# Antibody Fv design against an iron-containing alcohol dehydrogenase

Target, from a Lactobacillales iron-containing alcohol dehydrogenase: MEHDYNGHFAHSFYYGVTVLPQGERHLHGEIVSYGVLIVLQLAKEYDELKEIRDFMISVGLPTSLEALEIESDEDLKTVLDKAFTLDHIQTSPFEINRQMVEDAIQEVEKLNQ

Starting Fv: VH: EVQLQESGPSLVKPSQTLSLTCSVTGDPFNLLQLSWIRKFPGNKLEYMGYIEDDGSTYYHPSLKSRISITRDTSKNQYYLQLNSVTTEDTATYYCASLFNKVWGAGTTVTVSS VL: DIVLTQSPATLSVTPGDSVSLSCRASQSISVFVHWYQQKSHESPRLLIKYASRSLSGIPSRFSGSGSGTDFTLSINSVETEDFGMYFCQQDVTDLLTFGGGTKLEIK

This is the structural model for those sequences.
């Protein structure tokens, strides 16, 4: 359950990014890795978030929306609109709503400032 | 760039397990998920389920008690097992990656005494 | 499950005719519908994604429209290589479903 729970939203985020034409220019692992940062922020696993983010930087994986070419509020809206159409099939008891994810993304992006 | 090829028996007896292999060549590193889809006589398509790069699986509810999708990343192979088959499982079976827009050629399986 | 209903089941036409194929969803699926062509003895080929988005390598005579519950695939001036099956497919949910298909055949 914990494995599925942690990875499930990261894949929903990935599916959302693929709706954007520019999303096809990024590898699966690039996008899903950013999604993992969102999940760690949601889970309040801040030490692990820092460790994973530092690793991603060290190997050249994108750690910002800008690096994924998600550069406008409309792009992010498109991504999240799709990602949240997928979450209603999930069997997880943990509720993840759109506002929580938007807040988590803002916190992840602050690390890039 | 990614090529998919199904293989396995063309004839299976009722009550046995159908086992198929999907072999991935070309650029298997970019494969996000691997899906199994089947086409029945009469041209009806059924999405059977998928496996993601982290090993997570999702199965059609009507098949959940009988289906298993697995992989061997060292061989770049994905597997379908369908237990307790009946003549209603006679179909052409495809592996596909819908996000990579690639399908295998399909393999026809007949379930008959 | 989200049910996709395609009509007509069979459409008989002469090359050069223009046709429209319908796909109706049992609930709103926004624009999350895709169209496939499958010719005899071939695997499916993606023609249109997200209701109306064109793909490179697909002839411009294929176009898609619609949103919500009603979707249309249009083929302007059918060519002989276009005969075969056409399926719509939705990915609003993790459990993807296909329509029952429309057979396009020579009159």

HC and LC mark the binder's heavy and light chains, each numbered sequentially; residues without a chain label belong to the target. The starting HC lay against H11, Y14, Y15 and H28. The LC met V19 and E24, as well as K82, T85, H88 and I89.

All structures, and every gain, loss or tie described here, were computed rather than measured.

## CDR-L3 and CDR-H2 near T85 and H88

Round 1 made HC L31I/L98D and LC V92N, and computed binding went up. Neither HC position had a steady target contact before or after. LC V92 had made a backbone hydrogen bond to T85, whereas the asparagine only grazed K82 and T85. Elsewhere, LC F32 packed against T85, and LC R53 gained a salt bridge to E24 and a hydrogen bond to the T18 backbone. The benefit may therefore have been indirect. All three changes were carried forward as the current lead.

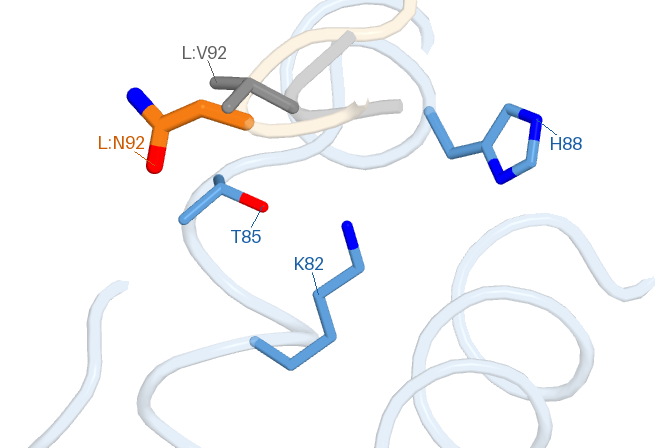
LC V92N beside K82, T85 and H88, with the old side chain gray, the new one orange and target residues blue. Throughout, dashed lines are the polar contacts of just the one model drawn; the text counts only contacts that most of the models share.

In round 2, HC Y50F/Y58F ranked about level with the current lead and was not kept. Removing the hydroxyls cost HC 50 its hydrogen bond to H88 and HC 58 its packing on that histidine, and LC D94 left L86. These contacts apparently contributed little.

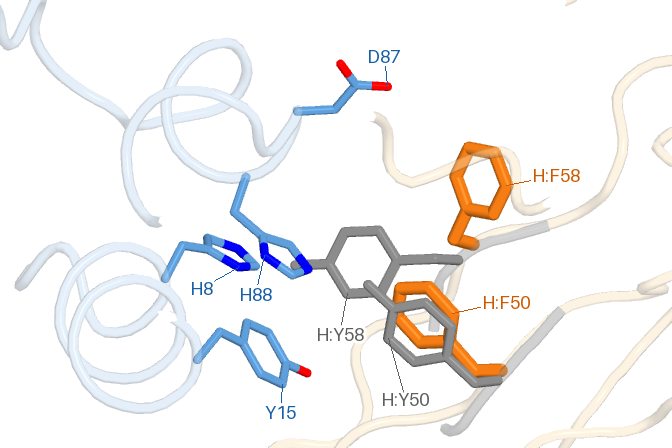
HC Y50F/Y58F with H8, Y15, D87 and H88.

## The surface around Y14, Y15 and T18

HC L32R/E52N, in round 3, underperformed in silico. HC L32 had packed on Y14 and H28; the arginine instead reached the backbone of G23, E24 and H26. HC 52 traded its Y15 hydrogen bond for packing on H28. The pose shifted, breaking the bonds from HC D53 to H11 and LC R53 to T18. The new polar contacts seemingly did not repay that rearrangement.

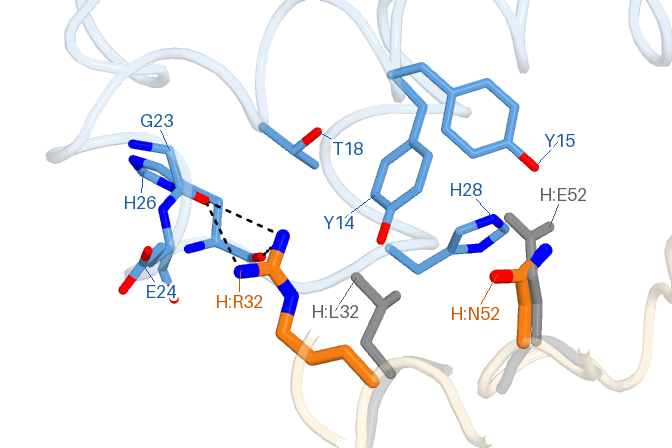
HC L32R/E52N near Y14, Y15, G23, E24, H26 and H28, with the old binder laid onto the new pose.

Round 4 combined HC E52G/S56T with LC R53L, and computed binding went down sharply. No reliable pose emerged, so only the old contacts could be read. HC E52 had bonded to Y15, and HC S56 had brushed H8. LC R53 had bonded to the T18 and V19 backbone, rested on P21 and paired with E24. Leucine offers neither charge nor side-chain hydrogen bonds, making that change a plausible but unisolated cause.

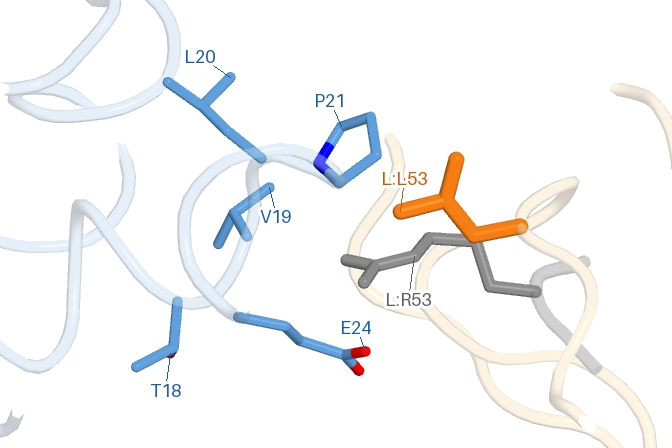
LC R53L with T18, V19, L20, P21 and E24.

With HC F99L and LC S30N, the round 5 design ranked better. The leucine gave up the phenylalanine's contact with Y14 but stayed on Y15 and T18, and LC Y50 now packed on T18 too. LC 30, previously free, lightly touched D81. A smaller hydrophobic side chain may have let both chains settle around T18. This design became the current lead.

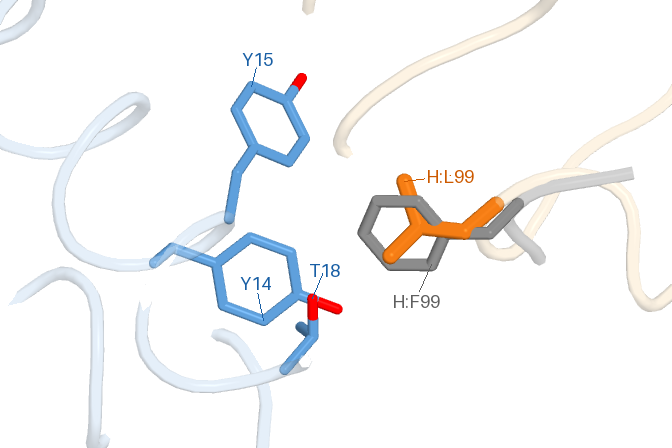
HC F99L against Y14, Y15 and T18.

Round 6, HC L32M/Y58N/D98L, was computed to be unfavorable. Methionine covered Y14 and H28 as leucine had, HC N58 only skimmed D87, and HC 98 remained out of contact. The losses lay elsewhere: HC E52 stopped packing on H11, and HC L99 and LC Y50 lost interactions with T18. The contacts did not reveal which change was responsible.

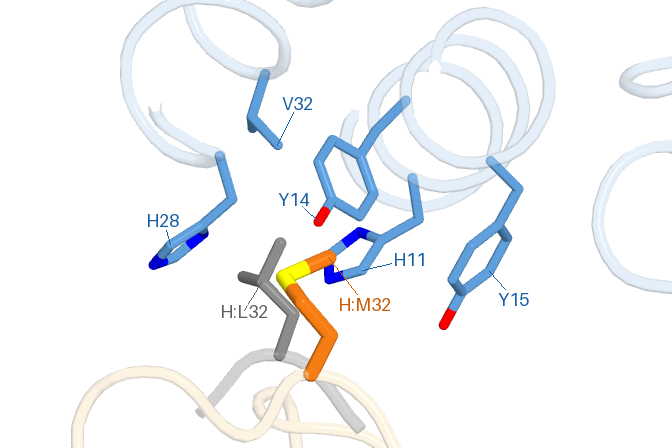
HC L32M among H11, Y14, Y15, H28 and V32.

## Y15, K82 and the L86–H88 loop

Round 7 introduced HC Q33L/G55Y and LC D91L, leaving computed binding about the same. HC 33 switched from hydrogen bonding with Y15 to packing on it, and HC 55 stayed clear of the target. LC 91 lost its K82 salt bridge but kept its backbone hydrogen bond, which needs no particular side chain. HC E52 lost H11 and Y15, and HC L99 lost T18, while a new bond from LC N30 to D81 may have compensated. The current lead stood.

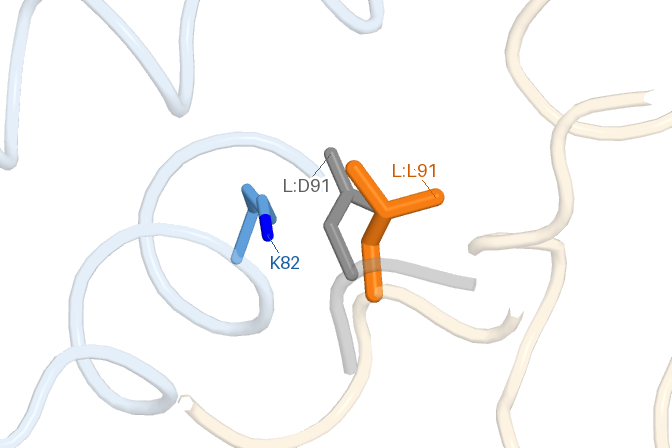
LC D91L next to K82.

HC L32A/Y50T with LC D94E was computed to be neutral in round 8 and was set aside. Alanine still reached Y14 and H28, while HC 50 lost a faint H88 contact. LC D94 had sat close to the like-charged D87; the longer glutamate packed along L86, D87 and H88, bonding to the loop backbone and to H88. HC D53 gained H28, but HC Q33 lost its Y15 bond. A richer contact network brought no net predicted benefit.

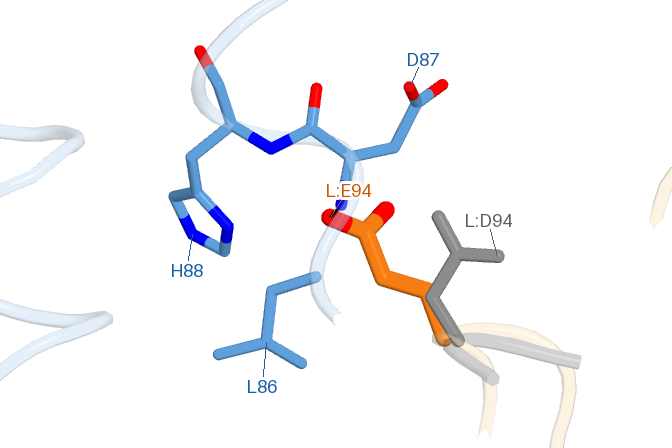
LC D94E along L86, D87 and H88.

In round 9, HC E52S/D54N performed on a par with the current lead in silico and was not adopted. Serine was too short to keep the glutamate's contacts with H11, Y15 and H88. HC 54 went from brushing H11 to packing and hydrogen bonding with H8. LC N30 bonded to D81, while HC Q33 let go of Y15 and LC Y50 of T18. HC E52 thus appeared replaceable, at least with other contacts to offset it.

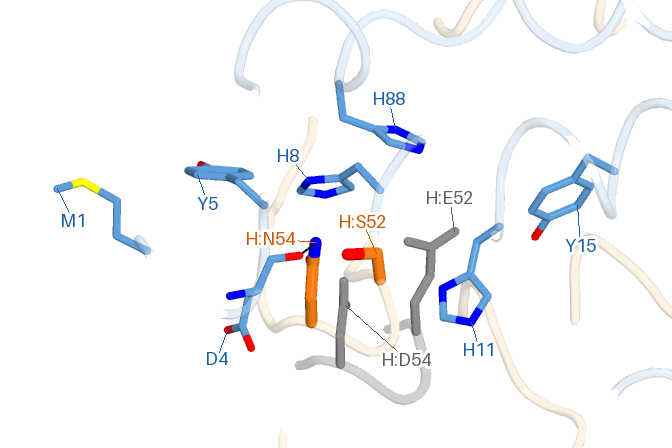
HC E52S/D54N with H8, H11, Y15 and H88.

Round 10 brought LC D94Y/L95P, which outperformed the current lead in silico. Tyrosine packed on L86 and removed the negative charge beside D87. LC 95 touched the target in neither form, though proline may have stiffened the loop. HC K101 gained a salt bridge to E24, and LC Y50 packed on K82, while LC F32 left V19. Relief of charge repulsion was one plausible contributor. Both changes joined the current lead.

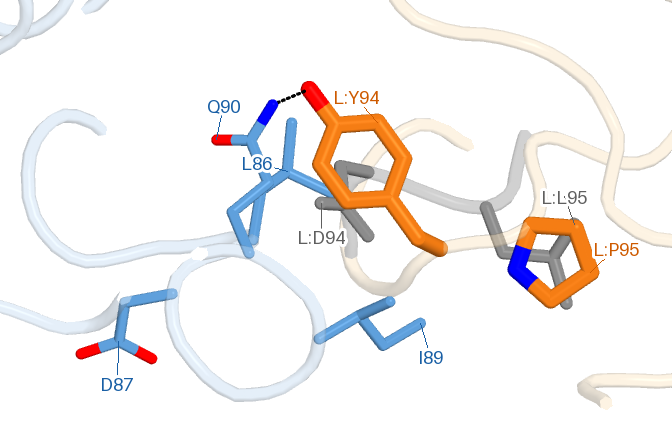
LC D94Y/L95P beside L86, D87, I89 and Q90.

## CDR-H1 and the contacts at T18 and L86

Computed binding went down in round 11, with HC N30S and LC D91Q/N92F. HC N30 had packed on H28 and made a backbone hydrogen bond to it, but serine barely reached it. LC Q91 kept the backbone bond to K82 without the salt bridge. LC 92 exchanged a backbone-to-backbone bond with L86 for packing on T85, and LC Y94 gained D87. Since round 7 had tolerated losing the salt bridge, that loss alone was a weak explanation.

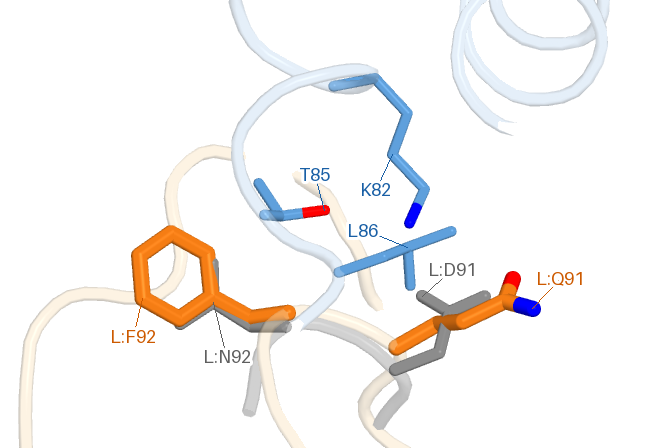
LC D91Q/N92F with K82, T85 and L86.

Round 12 paired HC Q33L with LC V31I and ranked no better or worse, so the current lead remained. Leucine again replaced the Y15 hydrogen bond with packing, suggesting that this tyrosine accepted either kind of partner. LC 31 gained only a marginal V19 contact, and HC N30 lost its bond to H28.

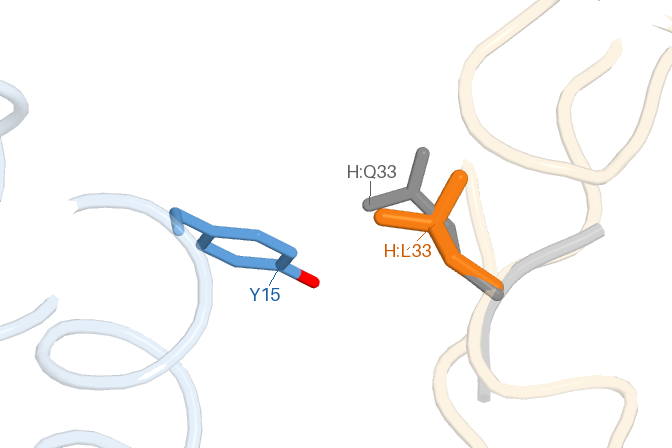
HC Q33L against Y15.

The round 13 design, HC L32I with LC Y50Q, ranked worse. Isoleucine kept Y14 and added H28. LC Y50 had hydrogen bonded to T18 and packed across T18, V19 and K82, whereas glutamine retained only V19. Losing the ring that spanned these residues seemed the likelier cost, although neither change was tested alone.

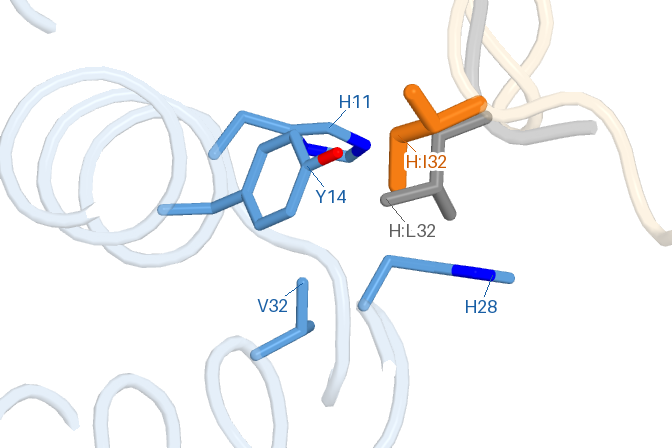
HC L32I with H11, Y14, H28 and V32.

In round 14, HC L99N with LC N92Y was computed to be unfavorable. HC 99 swapped its packing on Y15 and T18 for a hydrogen bond to Y14, probably a poor trade where both phenylalanine and leucine had packed. LC Y92, like the earlier phenylalanine there, lay on T85 and lost the L86 backbone bond. The salt bridge from HC K101 to E24 also disappeared.

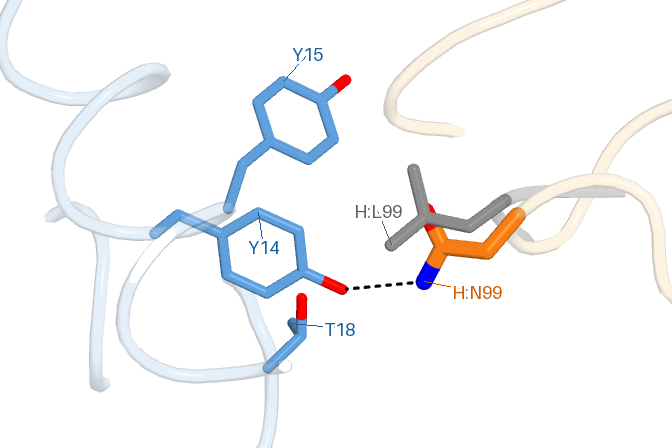
HC L99N near Y14, Y15 and T18.

## The light chain from D81 to L86

Round 15 tested HC N30D and LC F32Y/Y94T; computed binding held roughly steady, and the changes were dropped. HC D30 kept just a trace of the H28 contact, and LC T94 scarcely touched L86. LC Y32 left D81 but stayed on K82 and T85, adding a hydrogen bond to the K82 backbone. LC Y50 stopped packing on K82. The new bond may have balanced the thinner packing.

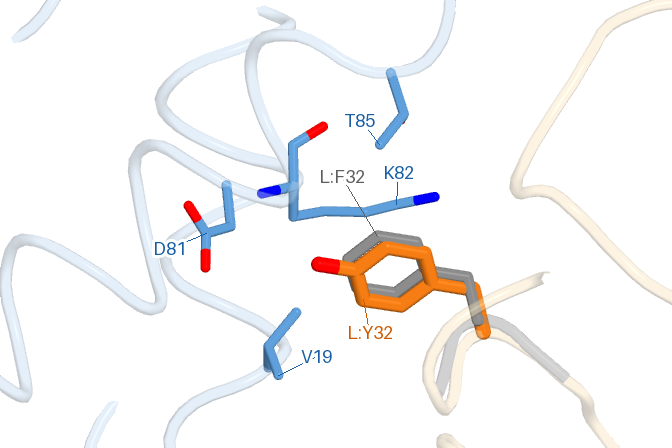
LC F32Y with V19, D81, K82 and T85.

LC F32Q/Y50W, in round 16, underperformed by a wide margin in silico. The prediction gave no trustworthy pose. LC F32 had covered D81, K82 and T85, and LC Y50 had linked T18, V19 and K82. Glutamine removed one aromatic surface, while tryptophan enlarged the other and lacked its hydroxyl. Either could have disrupted the fit around K82.

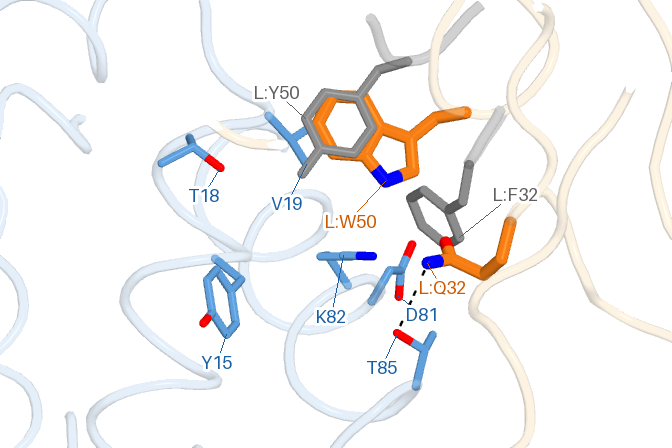
LC F32Q/Y50W with Y15, T18, V19, D81, K82 and T85.

Round 17 made LC T93N/Y94S, which ranked about the same and was not retained. Both positions lost touch with L86, HC N30 lost its H28 bond, and LC F32 regained V19. Together with round 15, this suggested that the gain in round 10 did not depend on the tyrosine ring.

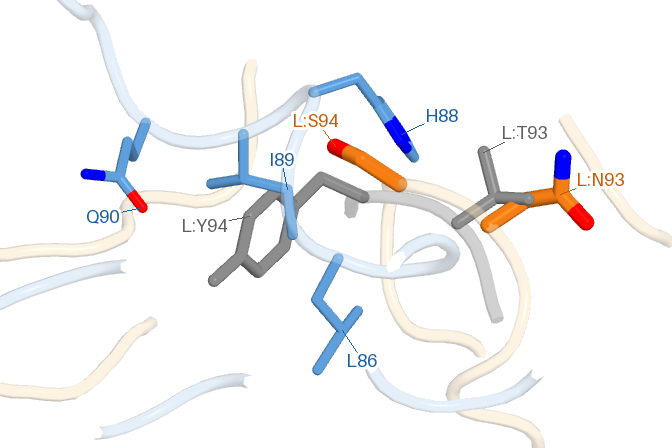
LC T93N/Y94S near L86, H88, I89 and Q90.

## The final interface

The best design was the lead from round 10, carrying HC L31I/L98D/F99L and LC S30N/V92N/D94Y/L95P. It ranked far better than the start, and its predicted interface was moderately confident.

Final Fv: VH: EVQLQESGPSLVKPSQTLSLTCSVTGDPFNILQLSWIRKFPGNKLEYMGYIEDDGSTYYHPSLKSRISITRDTSKNQYYLQLNSVTTEDTATYYCASDLNKVWGAGTTVTVSS VL: DIVLTQSPATLSVTPGDSVSLSCRASQSINVFVHWYQQKSHESPRLLIKYASRSLSGIPSRFSGSGSGTDFTLSINSVETEDFGMYFCQQDNTYPLTFGGGTKLEIK

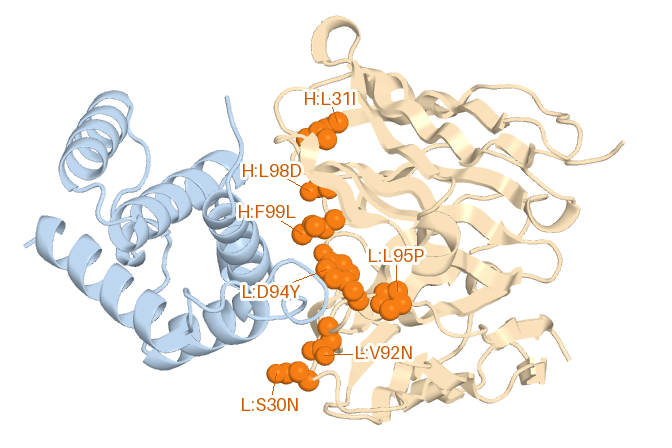
The final complex, with the target pale blue, the binder pale orange and side chains that differ from the start as orange spheres.

## What the predictions favored

The modelled interface centered on Y15, T18, V19, E24 and K82. The predictions favored a compact hydrophobic residue at HC 99 against Y15 and T18, tyrosine at LC 50, and phenylalanine or tyrosine at LC 32 over K82 and T85. Positive side chains met E24: LC K49, HC K101 and LC R53, which also bonded to the target backbone. Near L86 and D87, the best design had asparagine at LC 92 and proline at LC 95, with uncharged residues of various sizes tolerated at LC 94.

HC 33 accepted glutamine or leucine, while HC E52 and the LC D91 salt bridge could be lost in some combinations. Because changes came in groups, individual assignments remained inferences. On that basis, the predictions argued against arginine at HC 32, asparagine at HC 99, aromatics at LC 92, removing LC R53 or the ring at LC 32, and replacing LC Y50.